Fitting a Helical Minibinder to HybG

The site considered here on HybG, a bacterial hydrogenase maturation factor, mixes oily side chains with polar and charged ones. A binder must cover the nonpolar surface while leaving the polar groups either a hydrogen-bond partner or access to water. Our candidate is a helical minibinder of 72 residues. All structures and binding outcomes below are predictions, with no experimental measurement behind them.

Target sequence: MCIGVPGQVVSVGESAHHLAQVDVCGVRRDVNIMLVCESEPAALPGQWVLVHVGFAMSVIDEEEALATLEALRELDMDFTEPQR

Starting binder: SERRRYVLEMVATLEQFRPELMAAPEGRLEAIAEKALRAYRRRNGGAPELVELFRLLAPTFLAYIREERRAQ

Backbone model:
Amino acid sequence: MCIGVPGQVVSVGESAHHLAQVDVCGVRRDVNIMLVCESEPAALPGQWVLVHVGFAMSVIDEEEALATLEALRELDMDFTEPQR
Amino acid sequence: SERRRYVLEMVATLEQFRPELMAAPEGRLEAIAEKALRAYRRRNGGAPELVELFRLLAPTFLAYIREERRAQ
């Protein structure tokens, strides 16, 4: 079972590994976008994605992303990189 | 798409090895990722393009693992 955390795509790299910079609750992370770049990777900046284990699993709209983040915040879940 | 399905399966296979990756010495991480590739090949076949794709994805997963290890 995986829980994706919403993040907003900041930029798309030119790496052969399909990396993008994604903002996850104020923390910028390199995220592999191979699962979501098949359509138009140049359109990804500004878009929201669900992030799991370093991969963008799907694109979601902003309303859904913000609602998901609000729900996760109400459950007092950590949205940032694990510190343990 | 077919590529998306392959990538999702590969990520799921790497995730199965997460406990071993979190417990192992740093020098073992690539070898364990290769073990994950062998597990993937047993279920899905060893077509060269799938092996190449798996090896393209593994560094992303290992980078994530390394960050988790540093946080503990």
């Amino acid at each position: 079972m995986c829980i994706g955390v919403p993040g907003q795509v900041v930029s798309v790299g030119e790496s052969a590994h399909h990396l993008a910079q994604v903002d996850v609750c104020g923390v910028r992370r390199d995220v592999n976008i191979m699962l979501v770049c098949e359509s138009e990777p140049a359109a990804l900046p500004g878009q929201w994605v669900l992030v799991h284990v370093g991969f963008a699993m799907s694109v979601i709209d902003e309303e859904e992303a913000l609602a998901t983040l609000e729900a996760l915040r109400e459950l007092d879940m950590d949205f940032t990189e694990p510190q343990r | 798409s077919e590529r998306r399905r392959y990538v999702l399966e590969m990520v799921a296979t790497l995730e199965q090895f997460r406990p071993e990756l979190m417990a192992a010495p740093e020098g073992r991480l690539e070898a364990i990722a290769e073990k994950a590739l062998r597990a993937y090949r047993r279920r899905n076949g060893g077509a060269p393009e799938l092996v190449e794709l798996f090896r393209l994805l593994a560094p992303t997963f290992l980078a994530y693992i390394r960050e988790e290890r540093r946080a503990q």

The starting binder presents helices 1 and 3 to HybG. From helix 1, R3, R4, V7 and L8 gather around target loop residues M34 and L35, while V11 meets target F55. From helix 3, L53, L56 and L57 touch target M34, and T60, F61 and Y64 cover the target stretch V53, G54 and F55. Each design makes one or more substitutions in the current lead, the best binder so far, beginning with this one.

The first design, E15→P, basically pushes predicted binding downward. Binder E15 lies in helix 1 and only grazes target H52 and V53, yet the proline variant has no reliable bound structure. Proline lacks a backbone amide hydrogen, so disruption of the helix is a plausible cause.

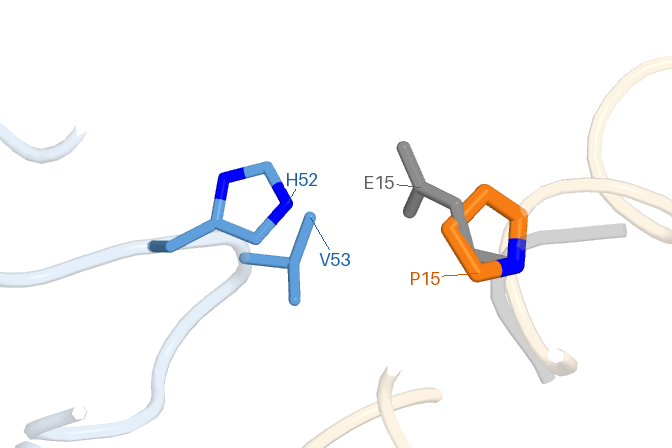
E15→P near target H52 and V53, with the old side chain gray, the new one orange and target residues blue. Throughout, dashed lines are the polar contacts of just the one model drawn; some don't hold up in repeat predictions, and the text doesn't count them.

What happens to modelled binding with Y64→R is that it goes down. The helix 3 tyrosine rests against target V53 and G54, whereas the arginine variant cannot be placed with confidence. A flexible, charged side chain is probably a poor cover for this nonpolar loop.

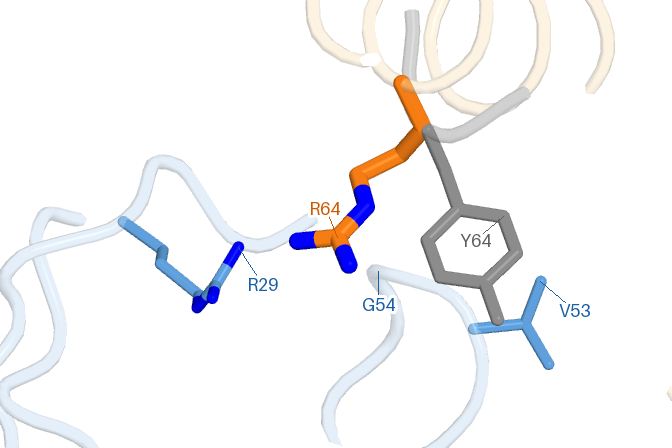
Y64→R with target R29, V53 and G54.

For E68→L, the model reports essentially unaltered binding. Neither glutamate nor leucine at this position late in helix 3 keeps hold of the target, so the added hydrophobic surface apparently finds nothing to bury against. The current lead stands.

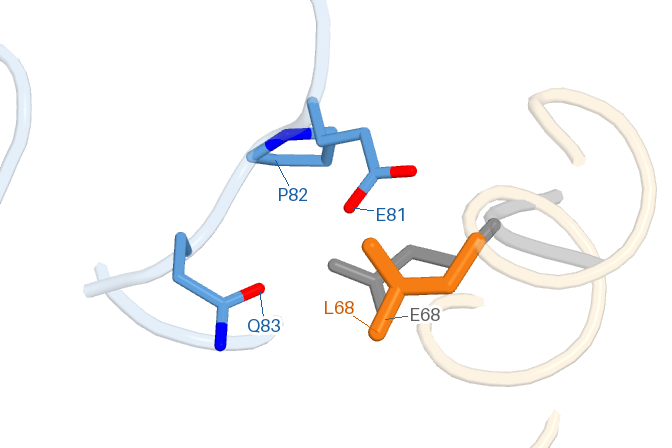
E68→L with target E81, P82 and Q83.

By the calculation, Y64→I appears to compromise binding. The ring that meets target V53 and G54 is gone, and the bound arrangement becomes uncertain. Since isoleucine and arginine both fall short, the position seems to need something more particular than hydrophobicity or length, perhaps a broad, flat face.

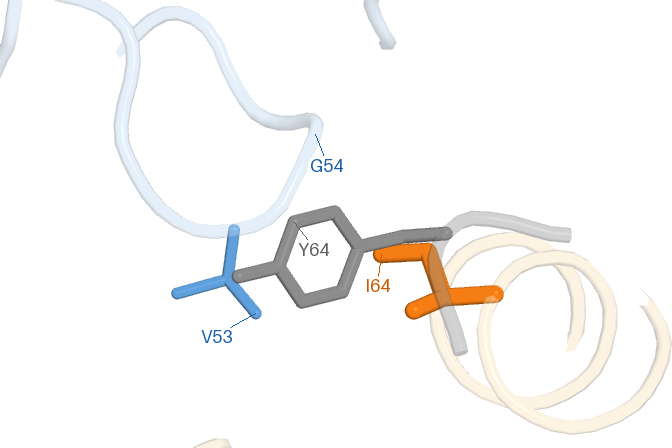
Y64→I with target V53 and G54.

The T60→A substitution reduces predicted affinity for the target. Binder T60, in helix 3, hydrogen-bonds to target N32 and nestles against N32, G54 and F55. Alanine gives no dependable complex, and the loss of the hydroxyl that pairs with the asparagine amide is a likely reason.

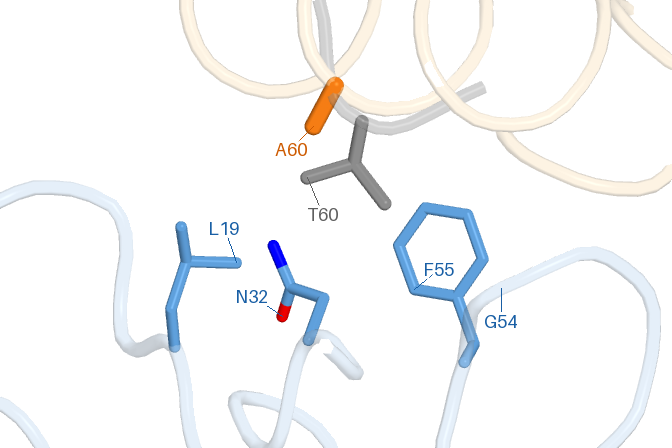
T60→A, laid onto the earlier design's pose, with target N32, G54 and F55.

With T60→S on the binder, computed affinity increases greatly relative to the current lead. Serine keeps the hydrogen bond to target N32 and the packing with N32 and F55, but gives up target G54. Elsewhere, binder E15 settles against target V53. Serine is threonine without its methyl group, which suggests that the methyl crowds this spot while the hydroxyl suits it. This design becomes the current lead.

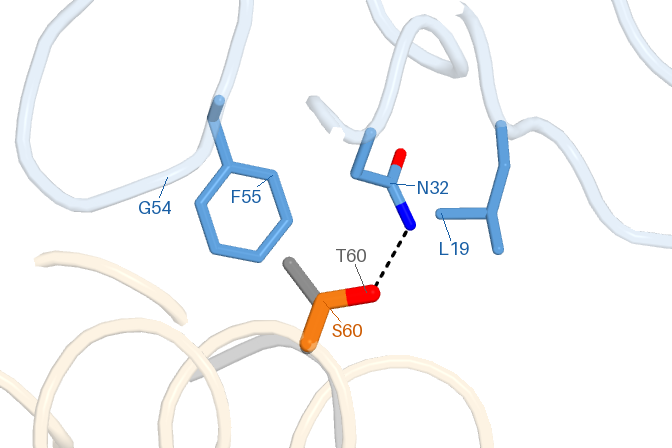
T60→S with target N32, G54 and F55.

In essence, V11→I pushes predicted binding upward. Both side chains reach from helix 1 to the ring of target F55, so the partner is unchanged. Isoleucine's extra carbon may simply fill the space beside that ring more completely. The substitution is carried forward alongside S60.

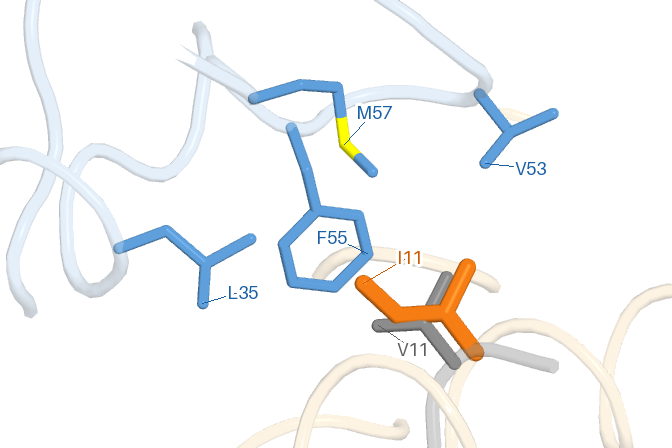
V11→I with target L35, V53, F55 and M57.

What S60→T does to expected binding is to lower it. The restored threonine again touches target G54, while retaining the hydrogen bond to target N32 and the packing with F55. An added contact is therefore not necessarily a gain, and the result fits the idea of a crowded methyl group. Serine stays.

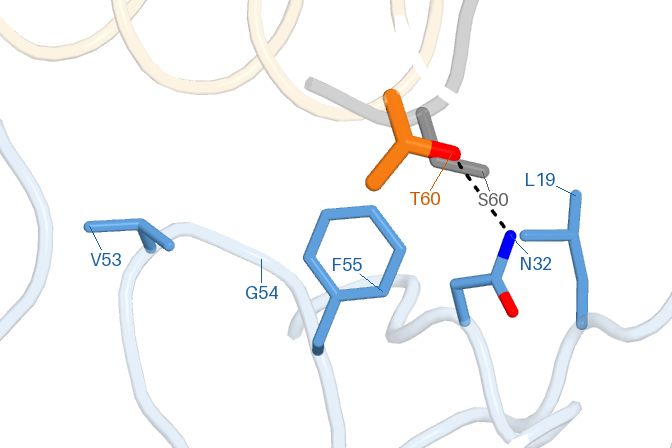
S60→T with target N32, G54 and F55.

For V7→I/E15→F/E68→D, the model reports severely impaired binding. In the current lead, binder V7 touches target L35, binder E15 hydrogen-bonds to target H52 and lies against H52 and V53, and binder E68 has no lasting partner. The variant has no trustworthy placement. Phenylalanine cannot replace the glutamate's hydrogen bond, but the blame cannot be divided among these simultaneous substitutions.

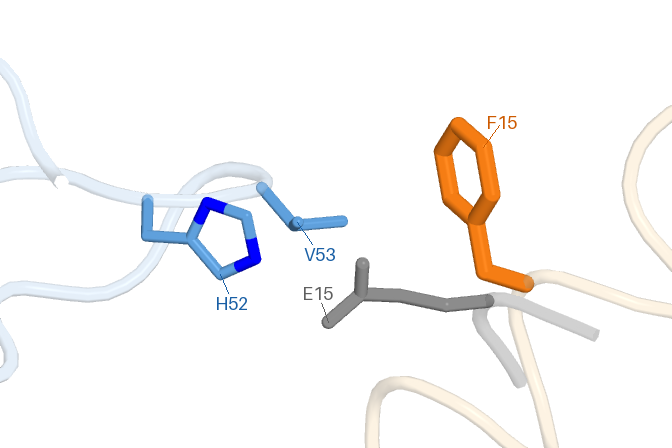
E15→F with target H52 and V53.

According to the prediction, R3→L/I11→V/L56→Y appears to weaken binding. Binder position 3 loses its contact with target M34, while position 11 still meets target F55. The new Y56 keeps the leucine's contact with target M34, packs against target H18, and hydrogen-bonds to H18 and the backbone of target H17. These additions do not rescue the design. The return to valine probably contributes, given the earlier comparison at position 11, and the tyrosine's own effect is unresolved.

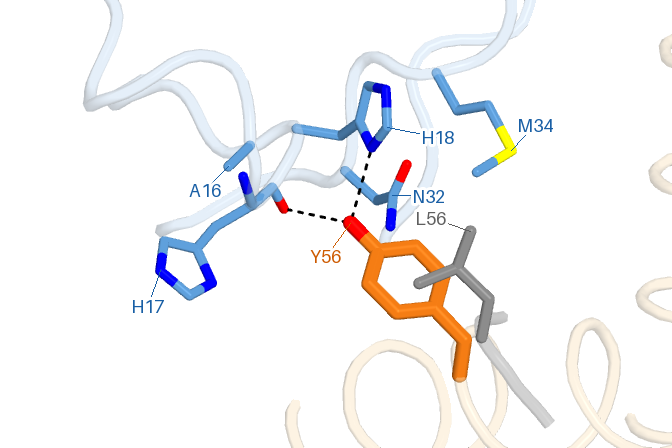
L56→Y with target H17, H18 and M34.

The E68→D substitution, made alone, reduces modelled affinity for the target. It preserves the negative charge and shortens the side chain by one carbon. Neither residue engages HybG consistently, so the contacts do not explain the decline.

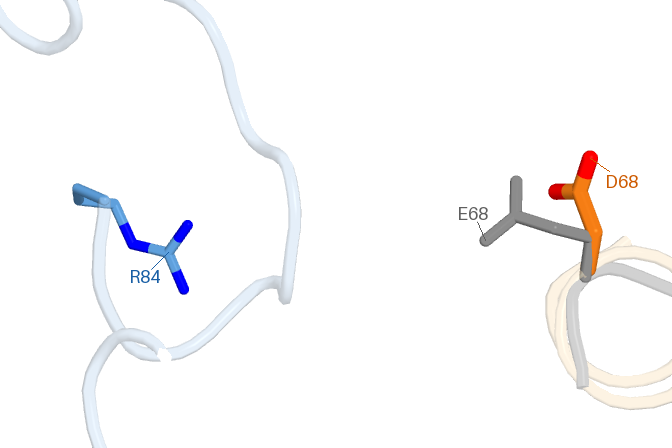
E68→D with target R84.

With R3→W/I11→M/R18→W on helix 1, predicted affinity decreases sharply relative to the current lead. Binder W3 loses the arginine's contact with target M34, M11 reaches target M57 as well as F55, and W18 merely brushes target V53 from a previously unengaged position. Binder R4 gains a hydrogen bond to the target L35 backbone, but binder L53 and F61 part from target M34 and F55, respectively. The combined bulk may unseat helix 3, though no single substitution can be held responsible.

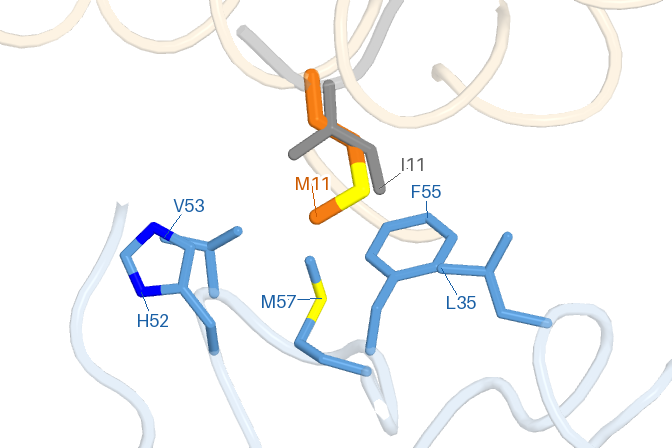
I11→M with target L35, F55 and M57.

Put simply, R3→N/R4→W/V7→W pushes computed binding far downward. In the current lead, binder R3 touches target M34, R4 and V7 lie against target L35, and R4 hydrogen-bonds to the backbone of target M57. No convincing complex emerges for the variant. Two large indole rings about a helical turn apart may be hard to accommodate, and the arginine's hydrogen-bonding group is lost at the same time.

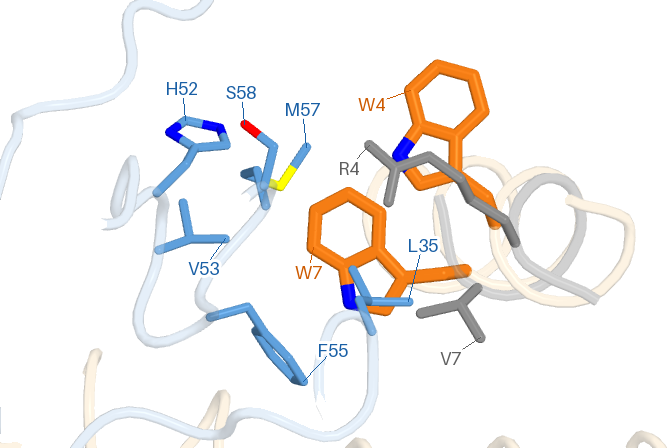
R4→W and V7→W with target L35, F55 and M57.

What happens to predicted binding with L57→V/F61→Y/E68→S is that it goes up. On helix 3, V57 preserves the leucine's packing with target M34 and F55, Y61 keeps target V53 but leaves F55, and S68, like the glutamate, has no regular partner. Binder V7 and L8 gain contact with target M34 and L35, respectively. Meanwhile, binder E15 stops packing against target H52, and binder L53 and L56 against target M34. The pattern suggests a small reseating of the helices, with credit belonging to the set. All three substitutions enter the current lead.

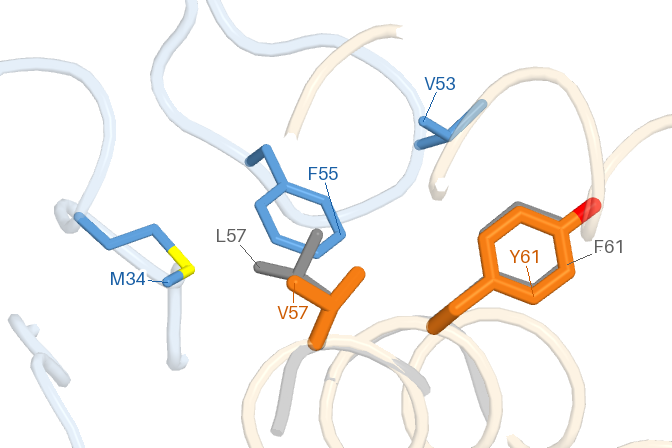
L57→V and F61→Y with target M34, V53 and F55.

For L56→E, the model returns about the same binding. Binder L56 now only skims target N32, and glutamate makes similarly glancing contact with target H18, N32 and M34. The position presumably sits at the rim, where a charge can remain hydrated. The substitution is not kept.

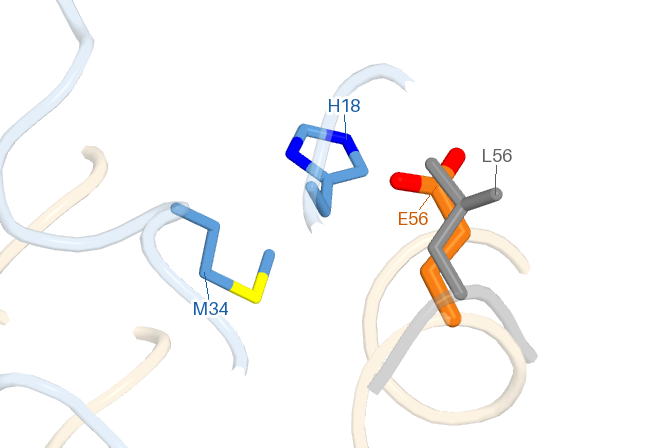
L56→E with target H18 and M34.

By the calculation, R18→M appears to be neutral. Neither side chain at this helix 1 position holds a steady contact with HybG. Binder E15 regains its packing against target H52, but without evident benefit, and the current lead keeps its arginine.

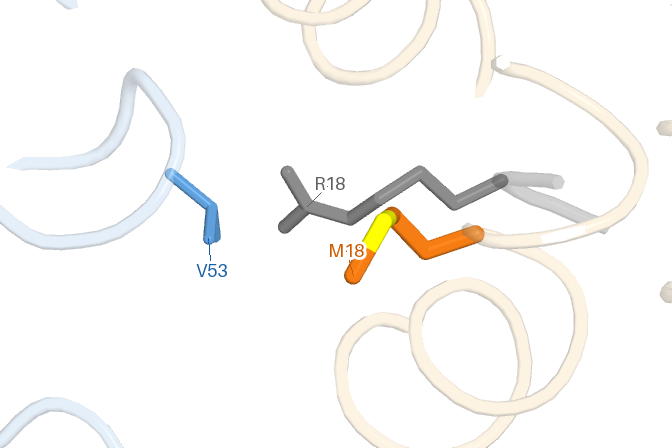
R18→M with target V53.

The I11→W substitution greatly reduces expected affinity for the target. Isoleucine fits against target F55, while tryptophan leaves the binding geometry in doubt. Since isoleucine also outperforms the smaller valine, a reasonable inference is a space of limited size, which valine underfills and an indole overfills.

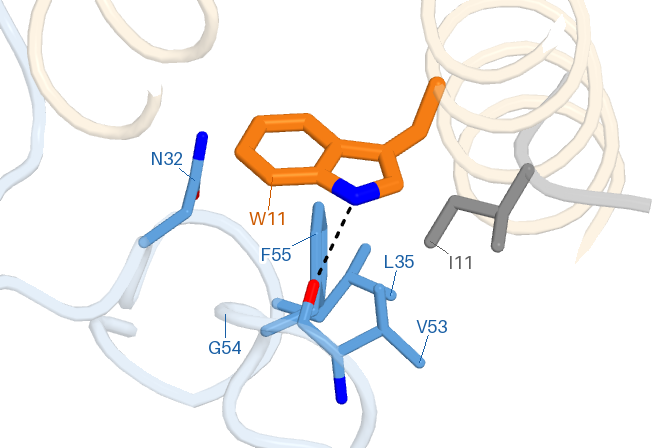
I11→W with target L35, V53 and F55.

With R3→K on the binder, predicted affinity roughly matches that of the current lead. Arginine here leans on target E38, and lysine only lightly touches target M34 and E38. Both offer a flexible, positively charged chain near the target's glutamate, which may explain the tolerance. Arginine is retained.

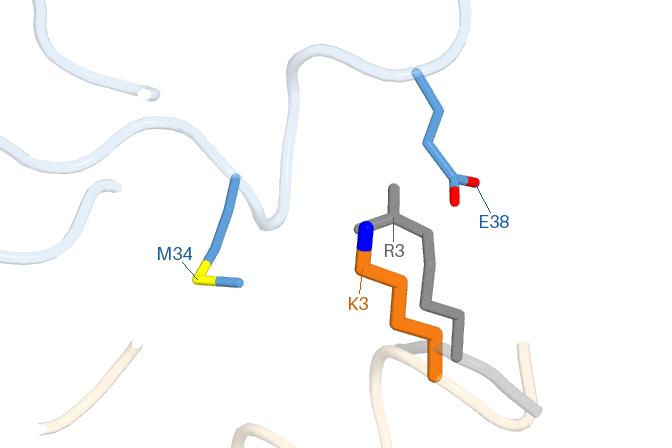
R3→K with target M34 and E38.

Basically, V7→W/R18→W/S60→I pushes modelled binding steeply downward. Beforehand, binder V7 sits against target M34 and L35, binder R18 is unengaged, and binder S60 hydrogen-bonds to target N32 beside F55. Afterward, the complex cannot be modelled reliably. Isoleucine both removes the hydroxyl and adds bulk at position 60, which earlier designs suggest is unfavorable, although the tryptophans may share the cost.

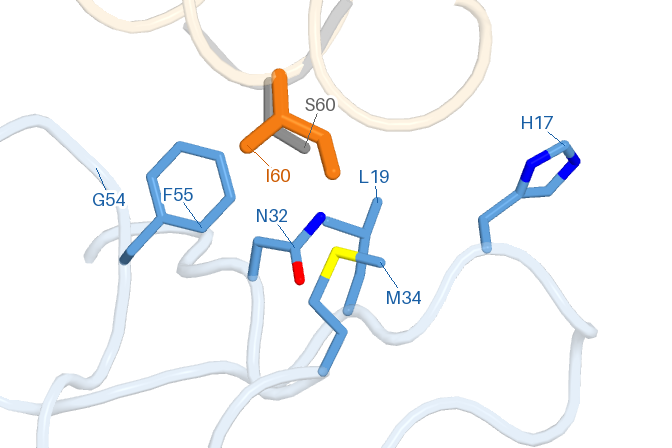
S60→I, laid onto the earlier design's pose, with target N32, G54 and F55.

The best design overall is thus V11→I/L57→V/T60→S/F61→Y/E68→S. It is predicted to bind far better than the starting binder, and its interface is modelled with confidence.

Final binder: SERRRYVLEMIATLEQFRPELMAAPEGRLEAIAEKALRAYRRRNGGAPELVELFRLVAPSYLAYIRESRRAQ

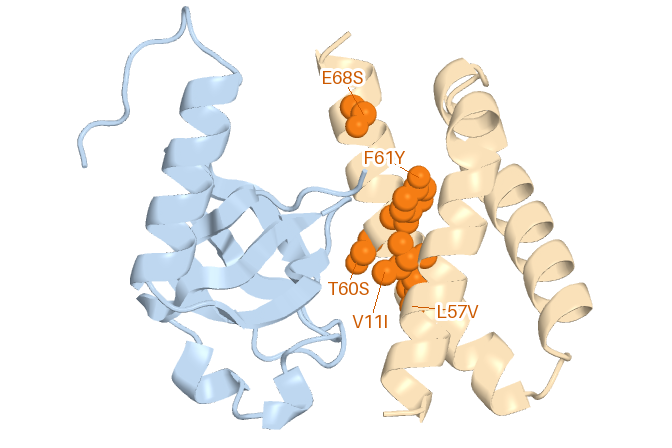
The whole final complex, with the target pale blue, the binder pale orange and side chains that differ from the start as orange spheres.

The predictions favor a binder that covers target M34, L35, V53 and F55 with closely sized side chains and places hydrogen bonds alongside. On helix 1, R4 bonds to the backbone of target L35 and M57, V7 and L8 supply aliphatic packing around target L35, and isoleucine is preferred at position 11, against target F55. On helix 3, position 60 favors serine, a small hydroxyl-bearing partner for target N32, and position 64 favors tyrosine over arginine or isoleucine against target V53. Binder V57 and Y61 complete the surface, though they are supported only as a set with S68.

At the binder's periphery, the predictions tolerate lysine at 3, methionine at 18, glutamate at 56 and leucine at 68, but disfavor aspartate at 68. They also argue against proline at 15, against removing the hydroxyl or adding bulk at 60, and against tryptophan at 11. Tryptophans elsewhere on helix 1 deserve caution, although they appear only in combinations. For this target, the computed preference is for a snug fit, with each side chain no larger than its space allows.